Nanobody substitutions against a Collinsella stercoris pyocin knob domain

A site built mostly from β-strands posed a problem of fit. Its aliphatic and aromatic side chains lay among serine, asparagine and arginine, so a binder had to cover nonpolar surface without leaving polar groups buried and unpaired. The site belonged to a pyocin knob domain-containing protein from Collinsella stercoris, and the sequence used may represent just one domain.

Target sequence: MKANEQKISLNDLTKTGLYTAFSPDNAPSEVKGSWVTVINIVLAGNVNFRSQILWSNNAAYGAYLRNCSSGSWSEWMRL

Starting nanobody (VHH): QVKLQESGGGLVQPGESLTLSCAVSVRKSSLLLMGWYRQAPGKQREMVASITSDMTKSYLDSVKGRFTVSRDNTKNTVKLQMNSLKPEDTAIYYCNAILPDGGMLTAYWGQGTQVTVSS

The two are predicted to dock like this:
């Protein structure tokens, strides 16, 4: 998917890939209003098991990790 | 148990180079995101560079053009070539690897290696 200014939710990423997005929904509050880079990983080919690693171009706060297990997302953990 | 072993830190003068290396002790490396973080006194830890298993790289803006991350998937090593070092690069540098543990991606960290660039 091309990067664009459309509002997206990180909960809706269902394919493994590298994404960029502006202020997406369900991102850590620390990156609100920023462009973020997200690595989305679908584990074992099952969308109910996903992992996301995210960081912002506008802040040197490090990266954030969360996991989806059985359709439920954990909180973001700052790395 | 997963262990990360860093090497290559030291004391250098501005403009000099260092190469950091990190070996990850794991039998399988099926899904590894590897990278380098740094933490200076009084500051939060920040991501310096990351590299995926398919060699996609990302860098902190302030190090772009000076630092290069690379990995060897056969040896499960990640390296950071740091050129044109500046006093503001002074920090403890940590190796990071993300891999599956118990069905979830888990982050593992080295103990850190000091890089000091004299002012």

All structures and effects on binding were computed, and none was measured. Numbering ran sequentially along each chain and followed no antibody scheme. Below, target residues are labelled as such, and all others belong to the binder.

In the starting model, L33 of CDR1 and I98 of CDR3 rested against target I53, while framework M47 and S58 of CDR2 met target W55. Further along CDR3, M104 lay against target N67, and L105 contacted target S51 and made a backbone hydrogen bond to target N67. Framework Y37 and W109 covered target L79, and Q44 and the backbone of R45 engaged target R78. This was the first working design.

Round 1. L31S, L33F and S50R together ranked lower than the start. Position 31 had no stable contact in either form. F33 kept target I53 and reached target W55 and A63, while R50 pressed against target W55, which serine had only grazed. The pose shifted, however: I98 gained target L79, but M47 lost target W55, and Q44 and R45 both let go of target R78. The larger side chains may have made their contacts at the framework's expense.

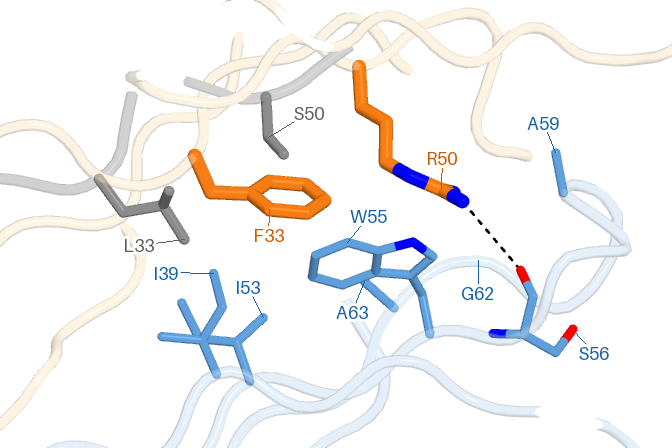
L33F and S50R near target I53, W55 and A63, with old side chains in gray, new ones in orange and target residues in blue. The close-ups each come from a single predicted structure, whose polar contacts are dashed; the discussion ignores those that don't recur across predictions.

Round 2. With L33D, S50V and L105M, the modelled interface deteriorated sharply. The variant could not be placed reliably, so its contacts were unknown. Aspartate put a charge where leucine had met target I53, a plausible cost on a nonpolar surface. The accompanying changes beside target W55 and S51 could also have contributed.

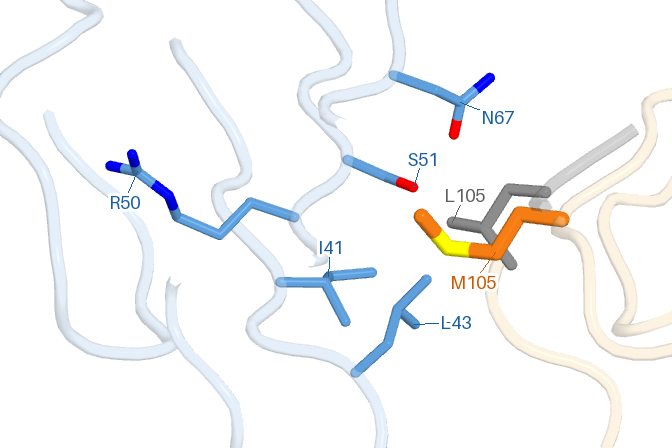
L105M laid onto the earlier pose, near target I41, S51 and N67.

Round 3. The combination of L31Q, L33A, T52S and G103D ranked far lower, and no dependable pose emerged. Of the replaced residues, only L33 had made a substantial contact, with target I53. T52 and G103 had merely brushed target I39 and L43, respectively. Shortening the leucine and bringing an acid near target L43 were both possible causes.

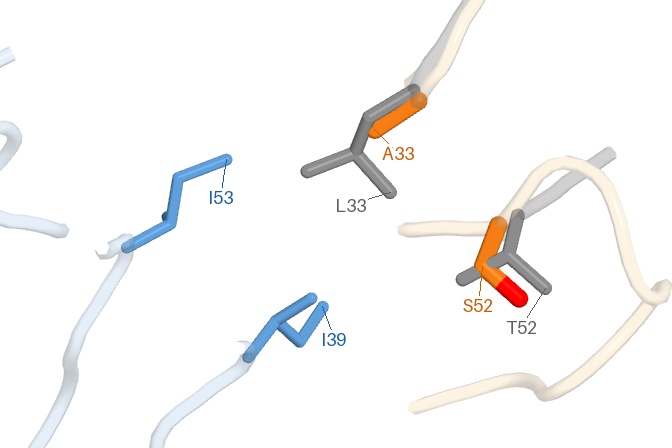
L33A and T52S superimposed on the earlier pose, beside target I39 and I53.

Round 4. L33I, S50N, T52I and I98T also ranked far lower, leaving the binder's position uncertain. Both residues that had rested on target I53 changed at once, and threonine offered less nonpolar surface than I98. That may have undermined the patch, although the CDR2 substitutions could not be excluded. The starting sequence remained the working design.

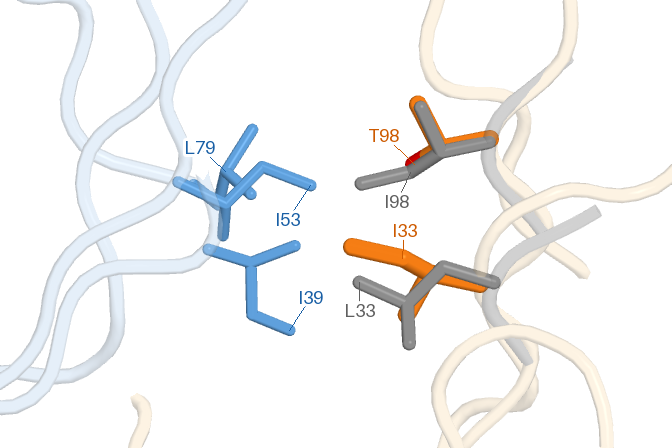
L33I and I98T laid onto the earlier pose, with target I39, I53 and L79.

Round 5. D101Q, G103L and M104G improved the modelled interface. L103 reached target F49, whereas glycine had only skimmed target L43. G104 gave up methionine's packing against target N67, and position 101 had no stable contact before or after. Leucine against an aromatic ring was an attractive explanation, but the removed charge or altered loop flexibility might also have mattered. All three substitutions were carried forward.

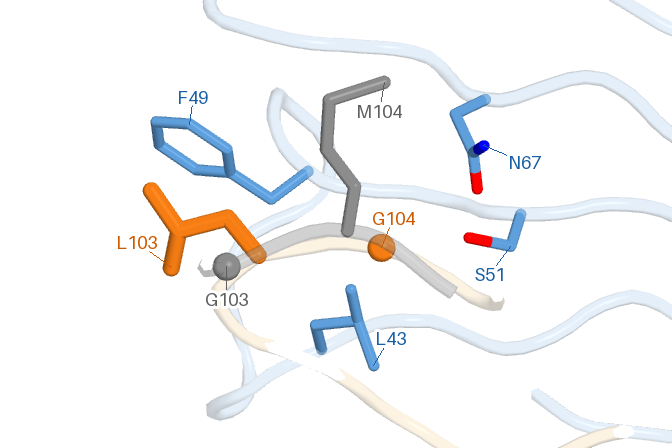
M104G and G103L beside target L43, F49, S51 and N67.

Round 6. A variant carrying L32G, L33M, S58T and L105Q ranked far below the new working design and gave no trustworthy pose. In the working design, L32 had covered target I41, L33 had met target I39 and I53, and S58 had hydrogen-bonded to target W55. L105 had lain against target S51, I53 and L65. Removing one leucine side chain and making another polar probably eroded this nonpolar cover, though no single cause was isolated.

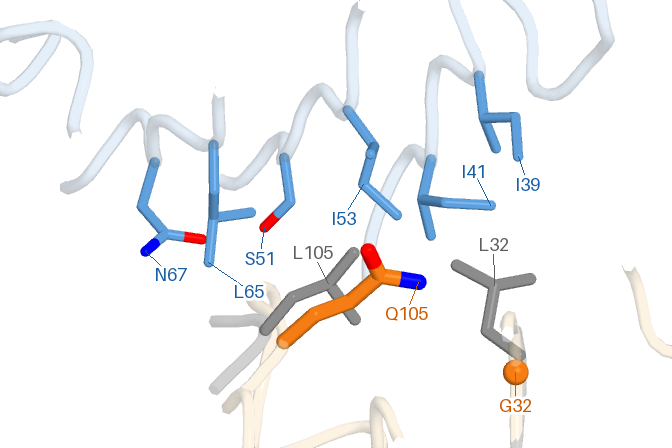
L105Q and L32G overlaid on the earlier pose, near target I41, S51, I53 and L65.

Round 7. After L33A, L103K and L105F, the modelled interface deteriorated greatly. Without a reliable placement, only the former contacts offered clues. Alanine shortened the side chain facing target I39 and I53, lysine brought a charge to the contact with target F49, and phenylalanine added bulk where the backbone had bonded to target S51 and N67. Any of these could have been costly.

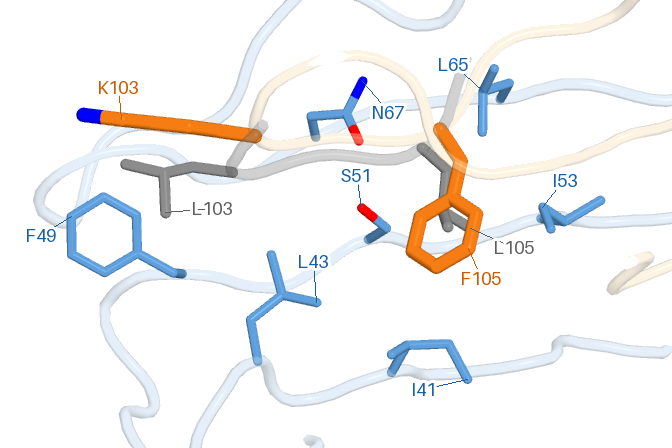
L105F and L103K with target F49, S51, I53 and N67.

Round 8. L32F, I98S, G104L and A107D ranked far lower, and the binding arrangement was unresolved. Serine removed much of the hydrocarbon that I98 had presented to target I53, while aspartate introduced a charge near target L65 and L79. Both seemed poor chemical matches, but their effects could not be separated from the added bulk at positions 32 and 104.

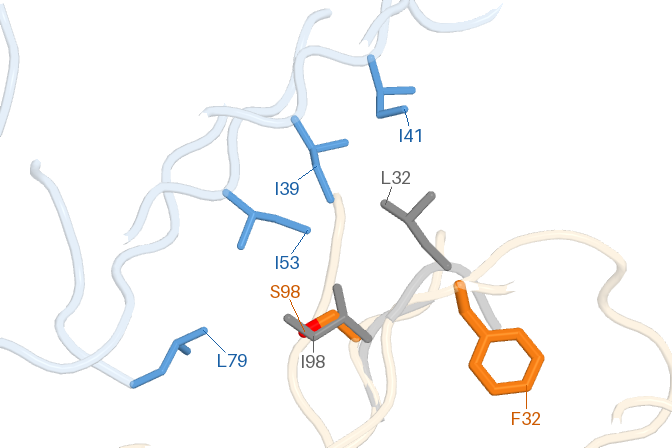
L32F and I98S laid onto the earlier pose, near target I39, I41, I53 and L79.

Round 9. S58L, L103M and L105K caused a large deterioration of the modelled interface, with no credible pose. The residues facing target W55 and F49 were both nonpolar in this variant, whereas position 105 became charged. Burying lysine where leucine had met target S51, I53 and L65 would be expected to carry a desolvation cost, making it the leading suspect.

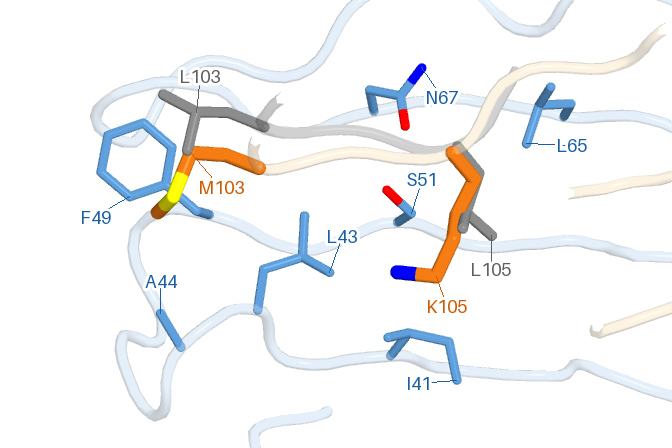
L105K and L103M superimposed on the earlier pose, near target F49, S51, L65 and N67.

Round 10. S58L alone ranked higher. Serine had both touched target W55 and hydrogen-bonded to it, and leucine kept the packing while giving up the bond. A broader nonpolar surface against the indole ring apparently outweighed that loss. The result also pointed to the other substitutions, or their combination with this one, as the trouble in round 9. L58 joined the working design.

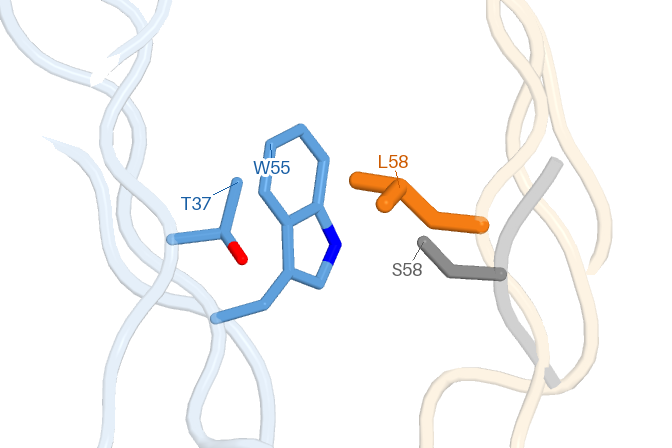
S58L beside target T37 and W55.

Round 11. L33I left the ranking essentially unchanged. Leucine had by then been contacting target I53 and W55, and isoleucine retained only the first. The position evidently tolerated different branching in a side chain of the same size, which suggested that L33I alone was unlikely to explain round 4. The working design kept L33.

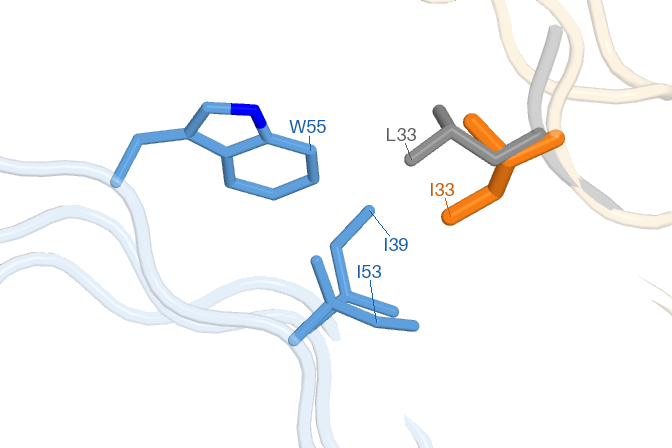
L33I near target I39, I53 and W55.

Round 12. L58M, L103Y, L105H and T106S ranked about level with the working design. M58 still met target W55, Y103 still met target F49, and position 106 stayed at the fringe of target L65. H105 preserved the backbone hydrogen bonds to target S51 and N67, added a hydrogen bond to target S51, and exchanged target I53 for target I41. Elsewhere, L33 lost target I53. Gains and losses may have cancelled, and none of the substitutions was retained.

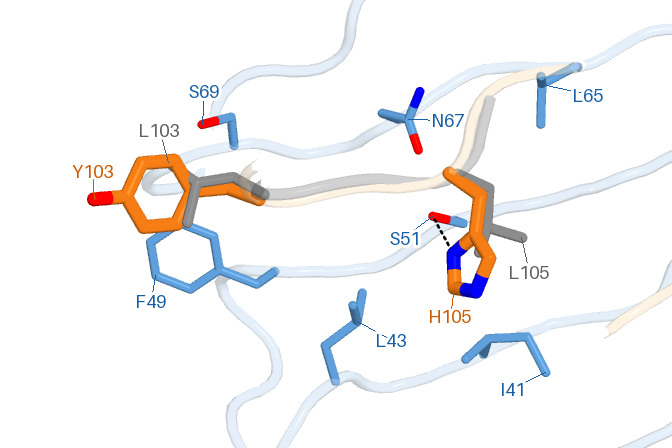
L105H and L103Y with target I41, F49, S51 and N67.

Round 13. With T52L, G104L, T106F and A107P, the modelled interface improved. Glancing approaches became packing contacts: L52 against target I39, L104 against target F49 and N67, and P107 against target L65 and L79. F106 only skirted target L65 and N67 despite its size. Nearby, L103 gained target A44 and L105 gained target I41. Wider nonpolar coverage probably helped, and proline may have steadied the loop, but no substitution could be credited individually. All four entered the working design.

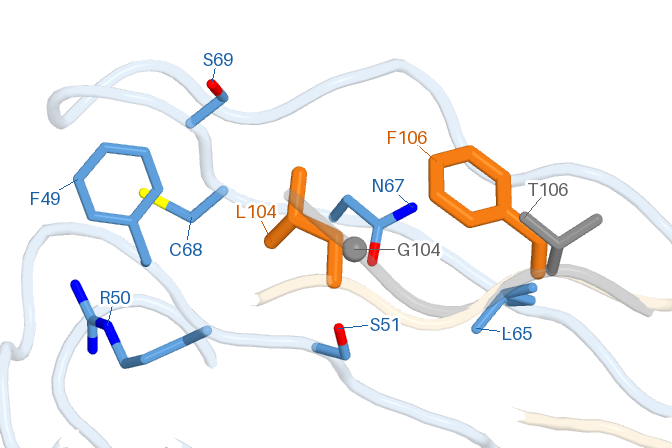
G104L and T106F near target F49, S51, L65 and N67.

Round 14. L33A, L52M, L103S and F106P ranked far lower and yielded no convincing placement. Two leucines had been cut back, one facing target I53 and W55 and the other target A44 and F49. Lost packing was a reasonable inference, although proline could also have distorted the backbone next to the hydrogen bonds of L105. The effect of methionine near target I39 was unknown.

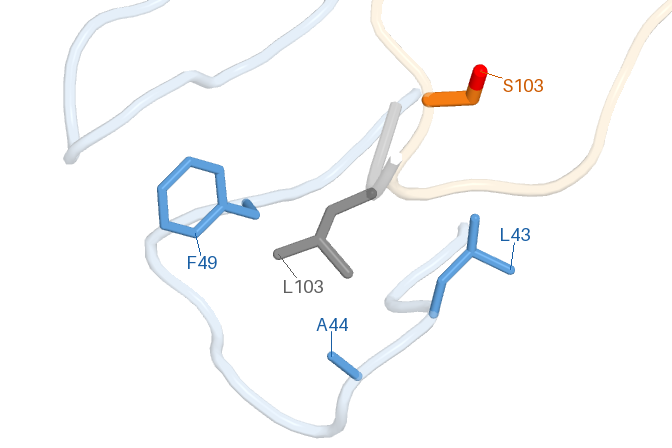
L103S laid onto the earlier pose, beside target L43, A44 and F49.

Round 15. The single substitution S50W ranked lower. Serine had scarcely reached target W55, whereas tryptophan lay against target I53, W55 and A63. In exchange, Y37 lost target A63, Q44 lost target R78 and M47 lost target W55. The last two losses had also accompanied S50R in round 1, suggesting that a bulky residue here displaced the framework from its own contacts.

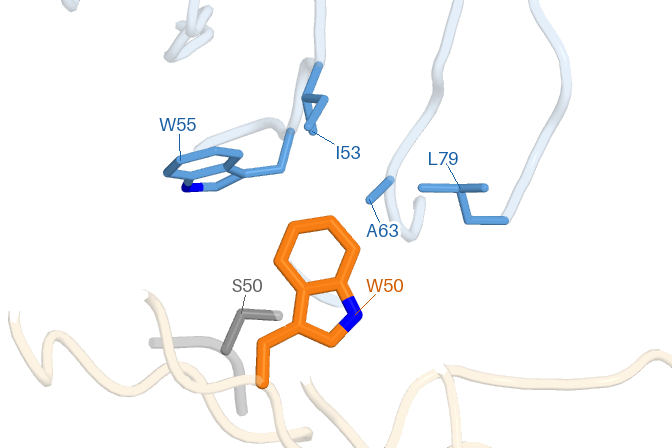
S50W among target I53, W55, A63 and L79.

Round 16. P107K by itself made the modelled interface deteriorate severely, and no pose could be assigned with confidence. Proline had nestled against target L65 and L79. Lysine replaced that compact ring with a long, charged chain and released a backbone constraint. Because alanine had served here in earlier working designs, size or charge seemed a likelier cause than loss of rigidity alone.

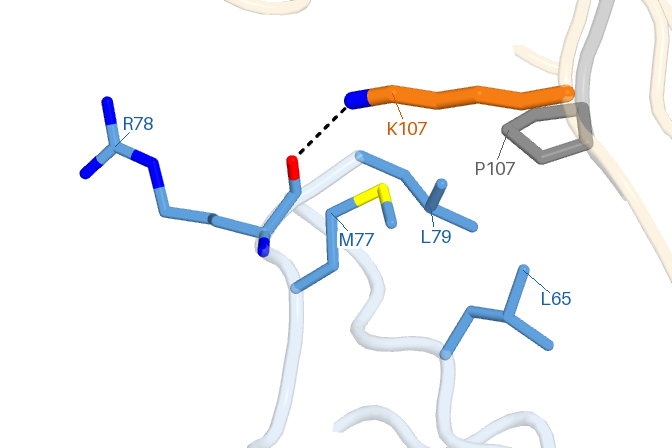
P107K overlaid on the earlier pose, near target L65, M77, R78 and L79.

Round 17. L52F, L103W, L104F and L105F together ranked far lower. F52 kept target I39, and W103 added target L43 to its contacts with target A44 and F49. F104 stayed on target N67 but traded target F49 for target S69. F105 retained its packing but lost the backbone hydrogen bond to target S51. Four aromatic side chains may have crowded the interface, though these modest contact changes did not fully explain so large a drop.

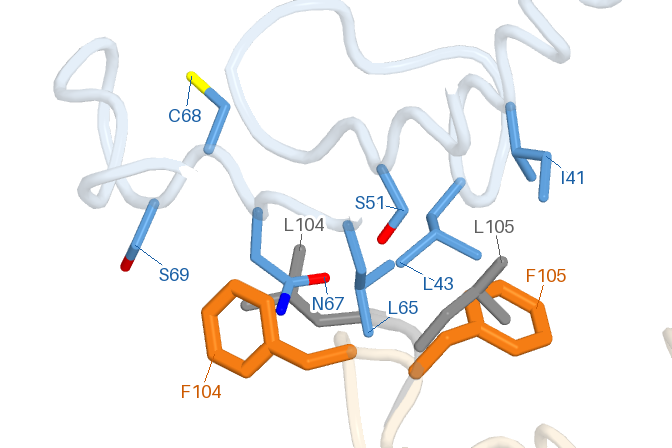
L105F and L104F near target I41, S51, N67 and S69.

Round 18. L33M, G102Q, L103I and L105I made no appreciable difference to the ranking. M33 and I103 kept the leucines' partners, and position 102 remained marginal to target L43. I105 preserved both backbone hydrogen bonds and extended to target I53 and L65, while I98 also gained target L65. Against this, L32 lost target I41, Y37 lost target A63 and M47 lost target W55. The packing appeared to have been redistributed without net benefit, and the working design stood.

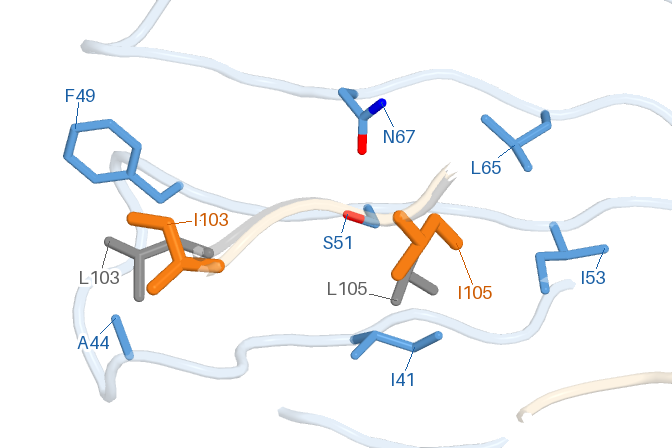
L105I and L103I with target A44, F49, S51, I53 and L65.

The best design overall was the one from round 13, which ranked far higher than the start and had a confidently predicted interface. It differed from the starting nanobody by T52L, S58L, D101Q, G103L, M104L (by way of glycine), T106F and A107P.

Final design: QVKLQESGGGLVQPGESLTLSCAVSVRKSSLLLMGWYRQAPGKQREMVASILSDMTKLYLDSVKGRFTVSRDNTKNTVKLQMNSLKPEDTAIYYCNAILPQGLLLFPYWGQGTQVTVSS

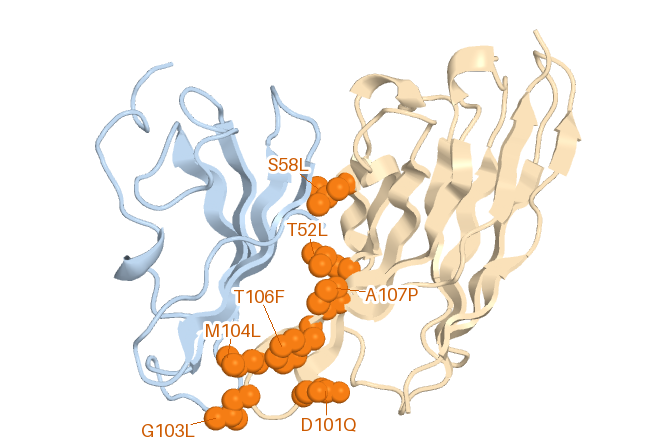
The whole final complex, with the target in pale blue, the binder in pale orange and side chains that differ from the start as orange spheres.

Against this target, the predictions favored medium-sized nonpolar side chains spread across the strands. In CDR1 and CDR2, that meant L32 on target I41, L33 on target I53 and W55, L52 on target I39 and L58 on target W55, the last being the only gain traced to a single substitution. In CDR3, they favored I98 on target I53, leucines at 103 and 104 around target F49, and a compact, uncharged residue such as proline at 107 against target L65 and L79. Position 105 accommodated leucine and, alongside other changes, isoleucine or histidine, each able to keep the backbone hydrogen bonds to target S51 and N67.

The predictions also favored a small residue at position 50, with framework Y37, Q44, R45, M47 and W109 left in place on target W55, A63, R78 and L79. The clearest things to avoid were tryptophan at 50 and lysine at 107. Combined substitutions argued more tentatively against small or charged replacements for L33, I98 and L103, and against installing several aromatic residues at once. Added contacts did not raise the ranking when they came with the loss of those the framework already made.